Designing a minibinder against a Knr4/Smi1-like protein

How does a small helical protein grip a surface where charged groups lie among aromatic rings and exposed backbone? Every polar group it covers gives up contact with water, a cost that the new interface must repay. Our target, a Knr4/Smi1-like domain-containing protein from Enterobacterales, poses this problem at a site rich in aspartate. The binder has 94 residues.

Target sequence: MEKQDLIDQLNEVEKIIHTSLPSEYKRFMIENVKDSYSYEIERANGGQLYVFNCFDLLERNNTYTIQSVEPDVLLIGQDGDLGYFLNLRKGTDEIYSLDLGALGSLDMDKESNSIFRL

Starting binder sequence: MSLKEELKEYLKKMEEYFDDLEEIIEKYKKRFEKRYKKLKKKISLKEFVKNFKRHYNILKENIEKIRKSKFKKLFFRVFAFMVFMARKFLKDEE

The predicted pose of the binder on its target:
Amino acid sequence: MEKQDLIDQLNEVEKIIHTSLPSEYKRFMIENVKDSYSYEIERANGGQLYVFNCFDLLERNNTYTIQSVEPDVLLIGQDGDLGYFLNLRKGTDEIYSLDLGALGSLDMDKESNSIFRL
Amino acid sequence: MSLKEELKEYLKKMEEYFDDLEEIIEKYKKRFEKRYKKLKKKISLKEFVKNFKRHYNILKENIEKIRKSKFKKLFFRVFAFMVFMARKFLKDEE
Repeated sequence: MEKQDLIDQLNEVEKIIHTSLPSEYKRFMIENVKDSYSYEIERANGGQLYVFNCFDLLERNNTYTIQSVEPDVLLIGQDGDLGYFLNLRKGTDEIYSLDLGALGSLDMDKESNSIFRL
Repeated sequence: MSLKEELKEYLKKMEEYFDDLEEIIEKYKKRFEKRYKKLKKKISLKEFVKNFKRHYNILKENIEKIRKSKFKKLFFRVFAFMVFMARKFLKDEE
């Protein structure tokens, strides 16, 4: 997969969602995740976070109906039932988590200031 | 219909979509228990039933897409946790 294909896809995502994605998140997607369908981050707490690649990103959000419940968040990965999110209203690289079963009912937990620090 | 009766109805429907529900639950049992204990403290039965129905509708409306998806196992793991929680909520009301 060429780097430009990843850049083009991220640009398409931004066009569809009508907002910019945070810069460190985009860099991580281009440099680390690329087109992998199995990219994992091992969390310090022992969790295994699967990060969606940019080609699967919107499909995963649509299937889980994320924006219907929380229009300003974007699901970027999951550890099974635990979702990891960006807050698009803030527009920062901060990463949040919440169980998918609690979305719309509970506040999210802040996990890090950047996907690079997960 | 009571919340518990409603949950039992939806639980039965969701269970029918799995080929390997009990294997998934057994594989992730320790993890599901740990996460259930945290969520139980924060979410009421009423809110859980609302979220369970939402997940059931996601599964029902997307089942053909999910079964063809390279993410099939991750989707079913999420739904298995919903089943696990529902069973625990119903058991804890004994």

All structures and outcomes here are computed predictions, and real binding may differ.

At the start, binder helix 2 faces target Asp79, Asp81 and Asp99. Helix 3 runs past target Ser105, Gly101, Tyr64 and Thr63, while the following loop and helix 4 cover target Asp56, Arg60 and Tyr50. Each mutant is made from, and compared with, the best design so far, called the parent.

1. The pair p.Asn51Leu + p.Phe71Tyr appears highly detrimental to predicted binding. In the parent, binder Asn51 hydrogen-bonds to target Ser105 and the Gly101 backbone, while binder Phe71 rests against target Asp56 and Arg60. A leucine side chain cannot form those hydrogen bonds, and tyrosine adds a hydroxyl to accommodate. The mutant cannot be placed reliably on the target, so neither replacement can be singled out. The parent stays.

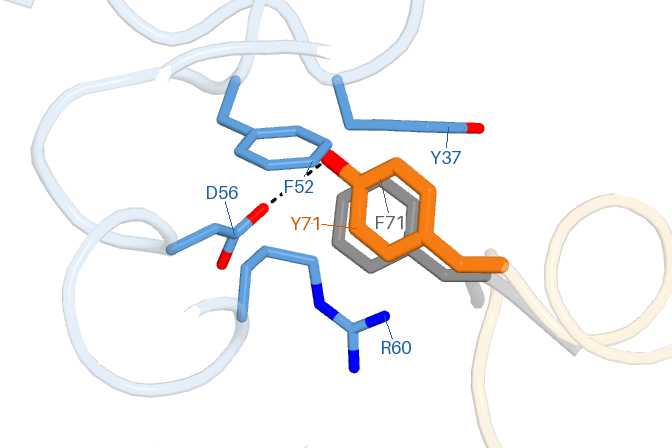
Binder p.Phe71Tyr, with the old side chain in gray and the new in orange, near target Tyr37, Phe52, Asp56 and Arg60 in blue. Only one of the repeated predictions is pictured each time, with dashes for its possible hydrogen bonds; the text counts only contacts that most of the models share.

2. For p.Arg31Asn + p.Leu39Ser, predicted affinity worsens greatly. The parent's Arg31 forms a salt bridge with target Asp79, and its Leu39 lies against target Asp99. Asparagine is short and neutral, and serine offers little packing surface, so helix 2 plausibly loses support at both positions. No dependable complex emerges to confirm this, and both are discarded.

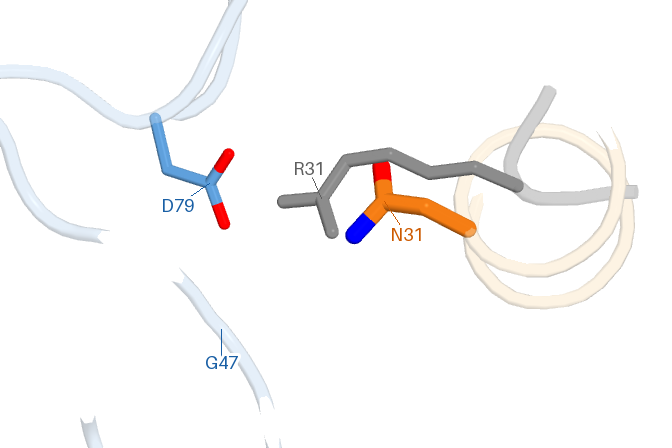
Binder p.Arg31Asn with target Gly47 and Asp79.

3. The double replacement p.Ile58Tyr + p.Phe71Tyr sharply reduces computed affinity. In the parent, binder Ile58 meets target Tyr64, and binder Phe71 covers target Asp56 and Arg60. An aromatic ring at position 58 may be too bulky, but the mutant's placement is uncertain and the two effects cannot be separated. The parent is kept.

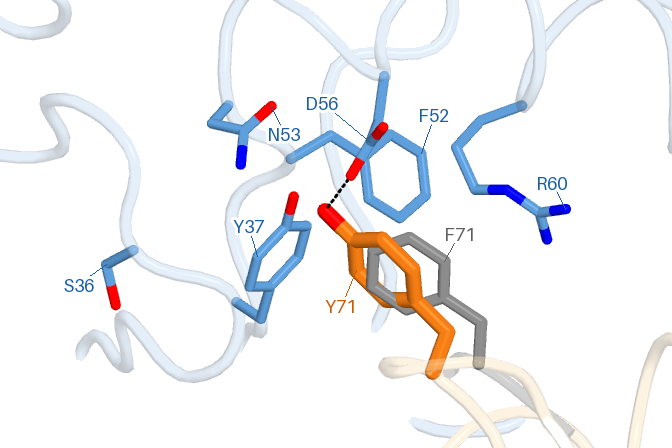
Binder p.Phe71Tyr among target residues including Tyr37, Phe52, Asp56 and Arg60.

4. Against the parent, p.Arg35Lys + p.Lys42Gly is predicted to bind worse. The parent's Arg35 bridges target Asp81 and Asp99 and touches target Leu82; its Lys42 leans on target Leu106. Lysine keeps arginine's charge but lacks the broad guanidinium group suited to spanning carboxylates, while glycine removes a side chain and tends to loosen a helix. Either could matter, and there is no trustworthy structure to decide. Neither is kept.

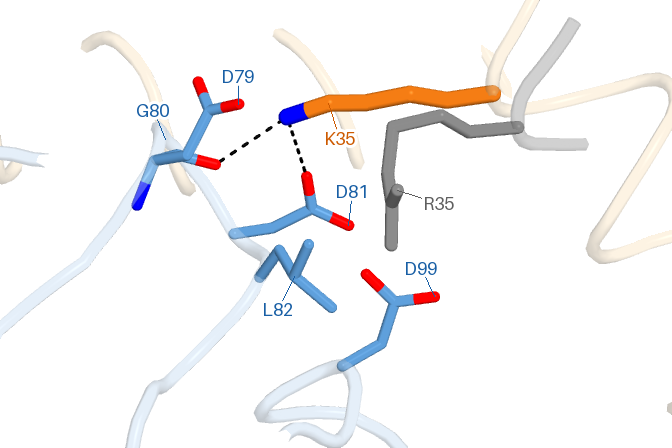
Binder p.Arg35Lys beside target Asp79, Gly80, Asp81, Leu82 and Asp99.

5. After p.Arg31Asn + p.Ile58Trp, the binder is expected to hold the target far more loosely than the parent does. Binder position 31 again loses the charge that pairs with target Asp79, and a large indole replaces the isoleucine next to target Tyr64. Lost attraction and crowding are reasonable inferences, although the binding arrangement is unresolved. The parent stands.

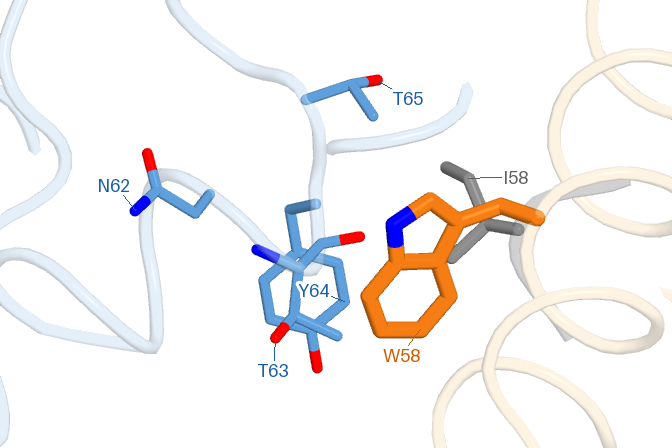
Binder p.Ile58Trp, laid onto the parent's pose, with target Asn62, Thr63, Tyr64 and Thr65.

6. Modelling suggests that with p.Arg35Leu + p.Ile43Leu the binder loses affinity. The parent's Ile43, in a loop, only grazes target Gly101, whereas its Arg35 pairs with target Asp81 and Asp99. Offering those carboxylates a hydrocarbon seems the likelier cost, but this mutant yields no reliable complex either, and it is set aside.

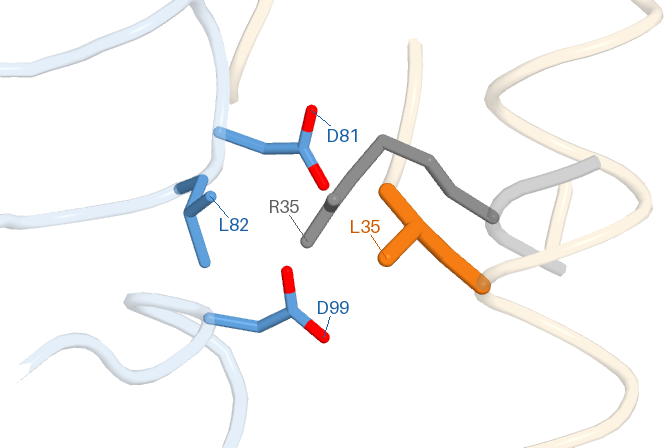
Binder p.Arg35Leu with target Asp81, Leu82 and Asp99.

7. The combination p.Arg31Met + p.Lys65Gly appears very harmful to modelled binding. Methionine has much of arginine's reach but no charge for target Asp79. Glycine in binder helix 3 removes the lysine that forms a salt bridge with target Glu59 and hydrogen-bonds to target Thr63. Losing positive charge against an acidic surface is a plausible explanation, though the mutant's position is undetermined. The starting design remains the parent.

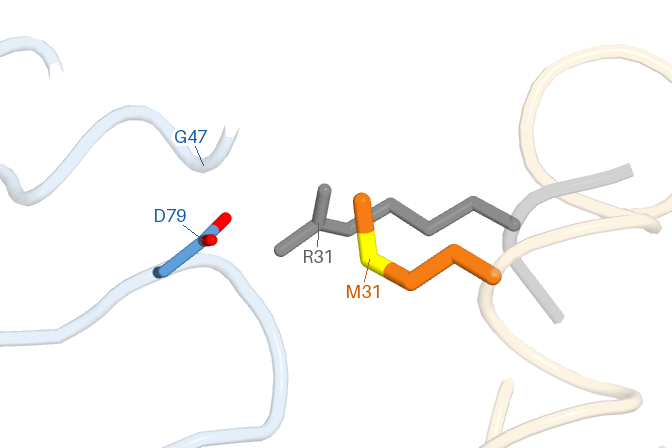
Binder p.Arg31Met near target Gly47 and Asp79.

8. For p.Glu47Asn + p.Phe75Asp, predicted affinity improves greatly. In helix 4, the parent's Phe75 lies against target Arg60, Thr63 and Tyr64. The new Asp75 keeps contact with that tyrosine, hydrogen-bonds to it and forms a salt bridge with the arginine. Even an acidic site can thus have a local place for a carboxylate. Binder Asn47 only brushes target Ser105, giving up the glutamate's hydrogen bond, and packing on target Thr63 passes from binder Asn62 and Lys65 to Ile58. The contacts point toward Asp75, although the pair is tested together. This mutant becomes the parent.

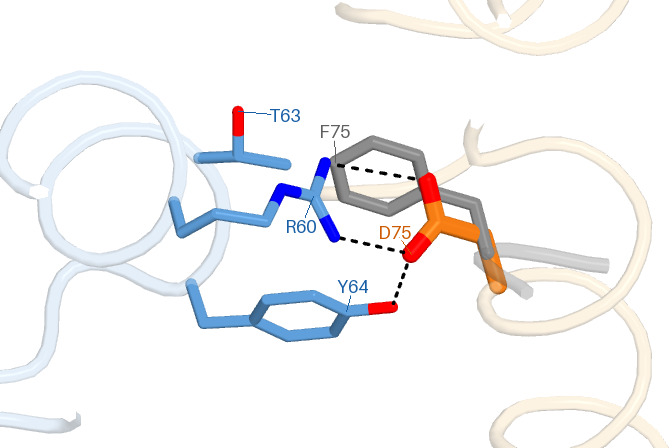
Binder p.Phe75Asp with target Arg60, Thr63 and Tyr64.

9. The replacements p.Lys65Ile + p.Leu74Ile strongly reduce predicted affinity. Binder Ile65 has no lasting contact where lysine engages target Glu59 and Thr63. In helix 4, binder residue 74 moves from target Tyr50 to Thr63, and binder Lys70 loses target Tyr37 and Asp56. Such scattered changes suggest that the binder shifts on the surface. Neither replacement is carried forward.

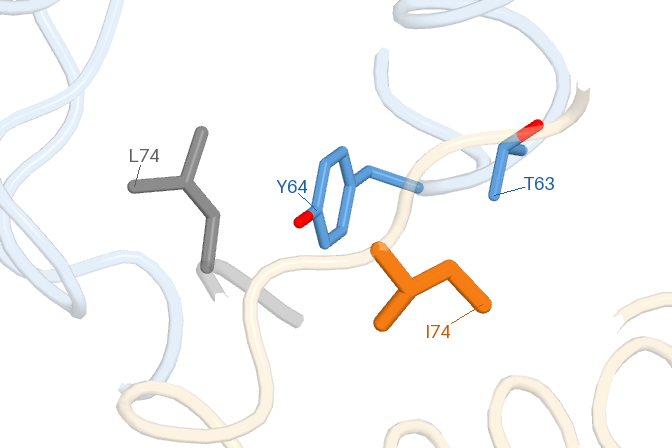
Binder p.Leu74Ile, with the parent laid onto the new pose, beside target Thr63 and Tyr64.

10. Relative to the parent, p.Phe71Asp + p.Ala80Ser is computed to bind far worse. The parent's Phe71 spreads over target Tyr50, Asp56 and Arg60, but aspartate scarcely reaches that arginine and may be repelled by target Asp56. Binder position 80 makes no persistent contact in either form. Elsewhere, binder Lys38 loses its salt bridge with target Asp109. A nearby arginine is apparently not enough reason to introduce an acid, and the parent stays.

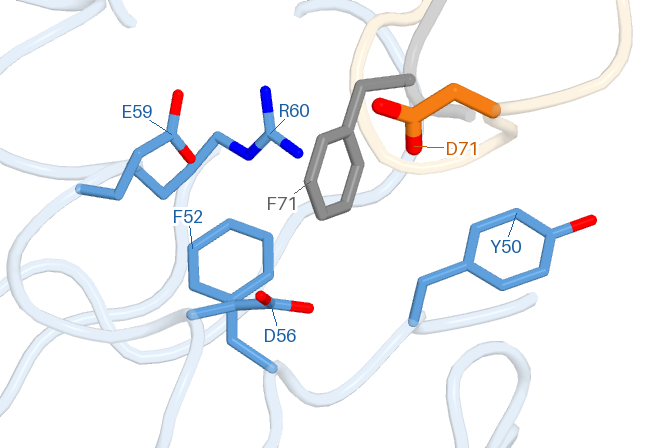
Binder p.Phe71Asp with target Tyr50, Phe52, Asp56, Glu59 and Arg60.

11. After p.Ile58Ser + p.Lys70Phe, the modelled grip is much looser than the parent's. Binder Ser58 hydrogen-bonds to the target Thr63 backbone but gives up isoleucine's packing against target Thr63 and Tyr64. In the loop, binder Phe70 still touches target Tyr37 but cannot form lysine's salt bridge with target Asp56. The added hydrogen bond seems not to repay these losses, and the mutant is dropped.

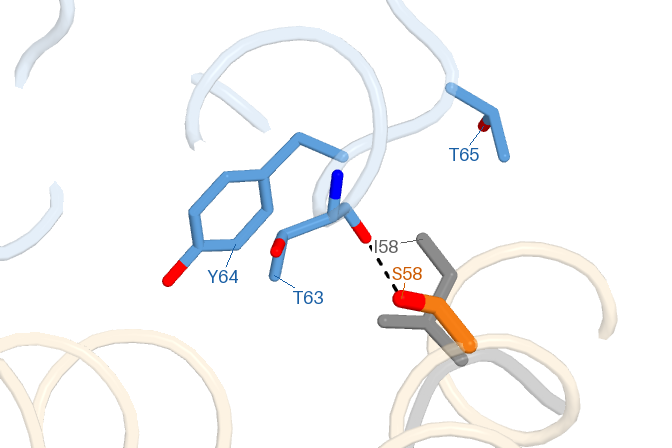
Binder p.Ile58Ser beside target Thr63, Tyr64 and Thr65.

12. Modelling indicates that with p.Leu39Gln + p.Lys70Leu the binder loses a great deal of affinity. Glutamine puts a polar amide where binder Leu39 rests on target Asp99, and leucine at binder position 70 removes the charge paired with target Asp56. No credible complex is obtained, so these explanations rest on the parent's contacts alone. The parent is retained.

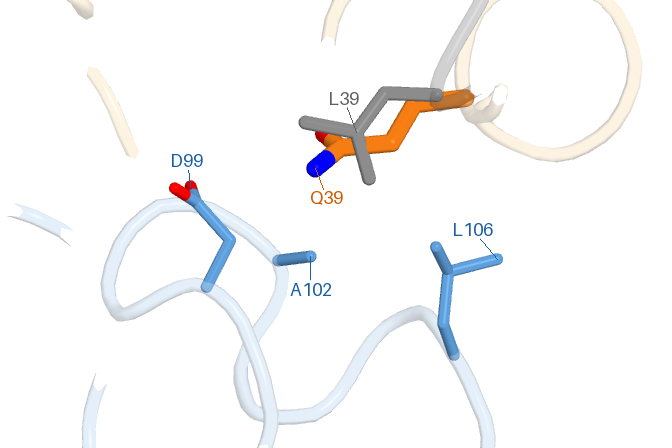
Binder p.Leu39Gln with target Asp99, Ala102 and Leu106.

13. The pair p.Phe71Tyr + p.Leu74Asp appears roughly inconsequential for predicted binding. Binder Tyr71 lies against target Phe52 and Arg60 and hydrogen-bonds to target Asp56. Binder Asp74 trades leucine's contact with target Tyr50 for target Gln78 and Gly80, including a hydrogen bond to the glycine backbone. The new bonds may be offset by lost packing and the cost of dehydrating a carboxylate. With no clear gain, the parent stays.

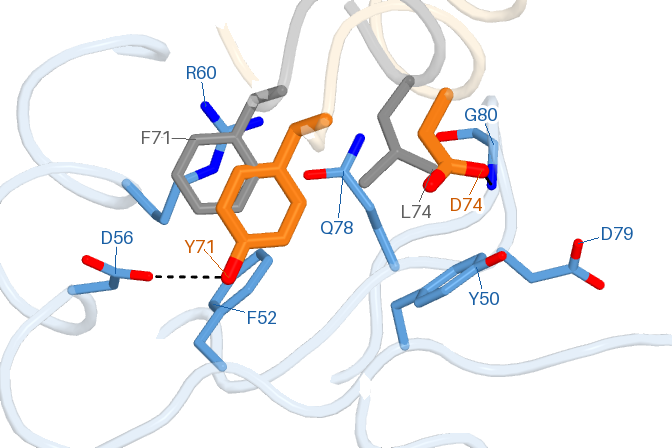
Binder p.Phe71Tyr + p.Leu74Asp among target residues including Tyr50, Phe52, Asp56, Arg60, Gln78 and Gly80.

14. For p.Lys65Met + p.Phe71Lys, computed affinity worsens. Neither new side chain keeps a stable contact, so binder position 65 releases target Glu59 and Thr63, and position 71 releases target Tyr50, Asp56 and Arg60. Binder Lys73 and Asp75 gain backbone hydrogen bonds while binder Lys70 loses its partners, suggesting a rearrangement that does not fully compensate. Both replacements are rejected.

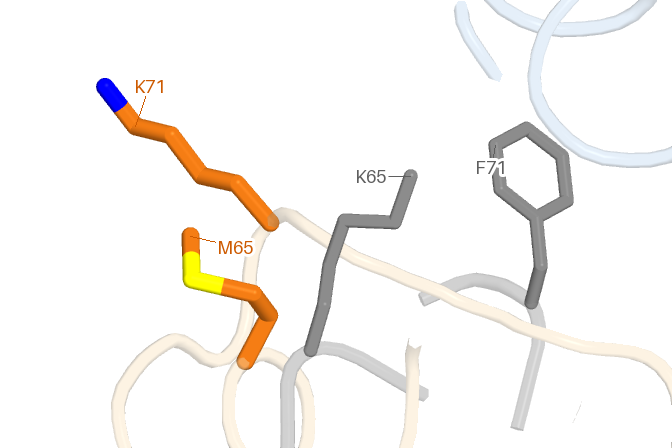
Binder p.Lys65Met + p.Phe71Lys, with the parent laid onto the new pose and no target residue near enough to draw.

15. The double replacement p.Lys65Arg + p.Asp75Val greatly reduces expected affinity. Binder Val75 still touches target Tyr64, but the hydrogen bond to it and the salt bridge with target Arg60 are gone. Binder Arg65, although positive, no longer pairs with target Glu59 and only skims target Thr63. Binder Arg54 also loses hydrogen bonds to target Tyr64 and Thr65. Notice that conserving a charge need not conserve its salt bridge. The parent is unchanged.

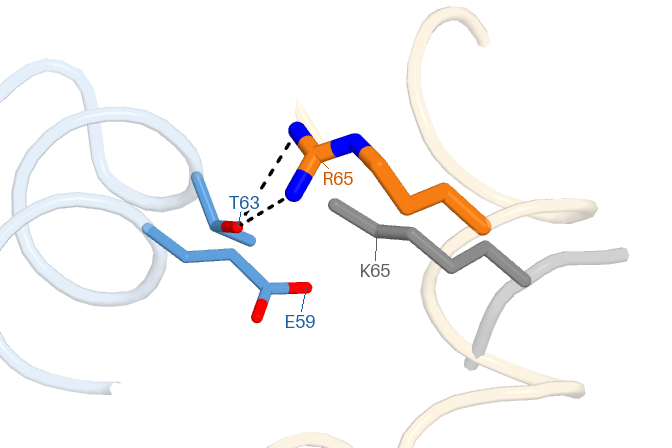
Binder p.Lys65Arg with target Glu59 and Thr63.

16. Compared with the parent, p.Asn51Met + p.Phe71His is predicted to bind worse. Binder Met51 lies on target Gly101 and Ala102 without asparagine's hydrogen bonds to target Gly101 and Ser105. Binder His71 keeps contact with target Asp56 and Arg60, but its smaller ring loses target Tyr50. Either loss could contribute, and neither replacement is kept.

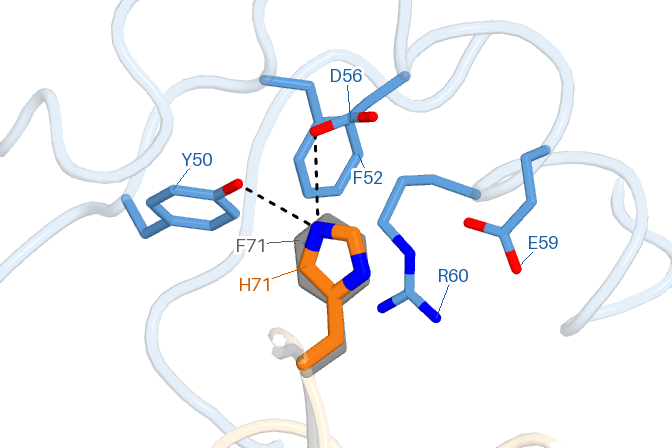
Binder p.Phe71His near target Tyr50, Phe52, Asp56, Glu59 and Arg60.

17. After p.Ile43Leu + p.Phe71Tyr, the binder is predicted to hold the target more tightly than the parent does. Binder Tyr71 still covers target Asp56 and Arg60, exchanges target Tyr50 for Phe52, and adds a hydrogen bond to the aspartate. Binder Leu43 only grazes target Ser105 and Leu106, whereas isoleucine packs against the serine. Binder His55 also gains a hydrogen bond to the target Leu100 backbone. The hydroxyl is an attractive explanation, but Tyr71 also occurs in mutants 1, 3 and 13 without a net gain, so any benefit depends on its company. Both replacements enter the new parent.

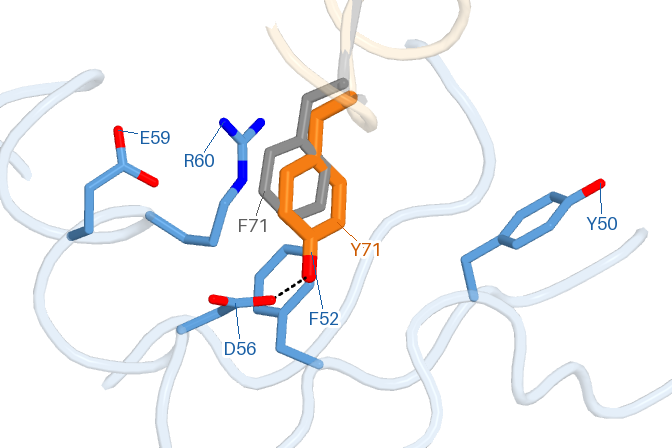
Binder p.Phe71Tyr with target Tyr50, Phe52, Asp56, Glu59 and Arg60.

18. Modelling suggests that with p.Glu6Arg + p.Val78Ser the binder retains about the same affinity. Binder position 6, in helix 1, has no regular contact before or after. Binder Ser78 only lightly touches target Tyr64 and Leu100, against which valine packs. Binder Leu74 gains contact with target Gln78 and Gly80, while binder Lys70 loses its salt bridge and His55 its backbone hydrogen bond. The contacts do not clearly explain why this balances out. The parent stays.

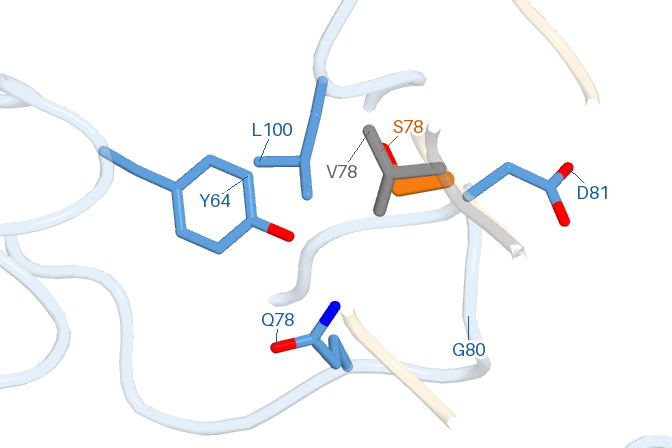
Binder p.Val78Ser with target Tyr64, Gln78, Gly80, Asp81 and Leu100.

19. The combination p.Asn47Ile + p.Asn51Phe appears detrimental to predicted binding. Binder position 47 remains in marginal contact with target Ser105. Binder Phe51 covers target Gly101, Ala102 and Ser105 but forfeits asparagine's hydrogen bonds, and binder Met82 loses target Gly101. Leucine, methionine and phenylalanine at position 51 all occur in poorer mutants, suggesting that this patch prefers a polar partner. The parent is kept.

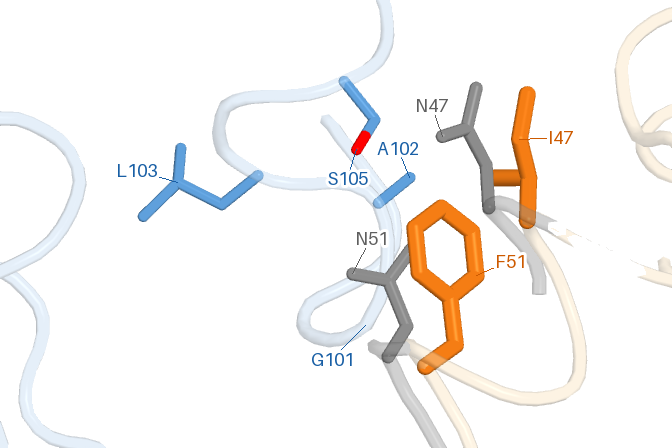
Binder p.Asn47Ile + p.Asn51Phe beside target Gly101, Ala102, Leu103 and Ser105.

The best design overall is mutant 17, carrying p.Ile43Leu + p.Glu47Asn + p.Phe71Tyr + p.Phe75Asp. It is predicted to bind far better than the starting design, and its interface is modelled with confidence.

Final binder sequence: MSLKEELKEYLKKMEEYFDDLEEIIEKYKKRFEKRYKKLKKKLSLKNFVKNFKRHYNILKENIEKIRKSKYKKLDFRVFAFMVFMARKFLKDEE

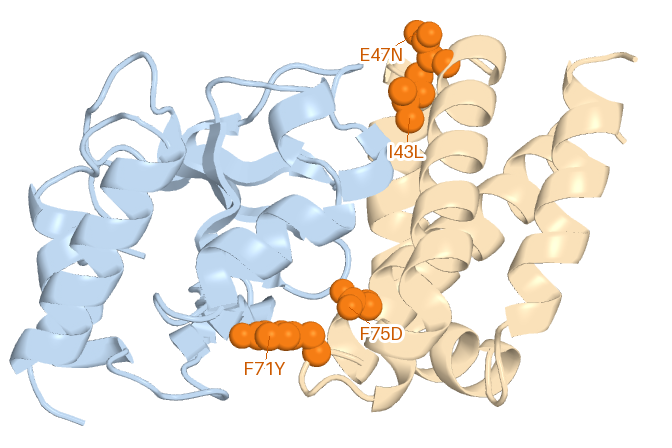
The whole final complex, with the target in pale blue, the binder in pale orange and side chains that differ from the start as orange spheres.

What does this target want from a binder? The predictions favor charges matched to their immediate neighbors. Binder Arg31, Arg35 and Arg77 serve the cluster of target Asp79, Asp81 and Asp99, while binder Lys38, Lys65 and Lys70 meet target Asp109, Glu59 and Asp56, respectively. At binder position 75, the favored side chain is an aspartate that engages target Arg60 and Tyr64.

Between the charges, the predictions favor a six-membered aromatic ring at binder position 71, with tyrosine able to bond to target Asp56, and medium-sized aliphatic side chains at 39 and 58. Binder Asn51, Arg54 and His55 supply hydrogen bonds to exposed target backbone. Binder positions 74 and 78 tolerate at least some polar replacements.

Because every replacement is tested in a pair, these preferences remain inferences. With that caution, the predictions argue against removing the binder's arginines at 31 and 35 or its lysine at 65, making 51 or 75 hydrophobic, putting a bulky ring or a tiny side chain at 58, and exchanging the ring at 71 for a charge.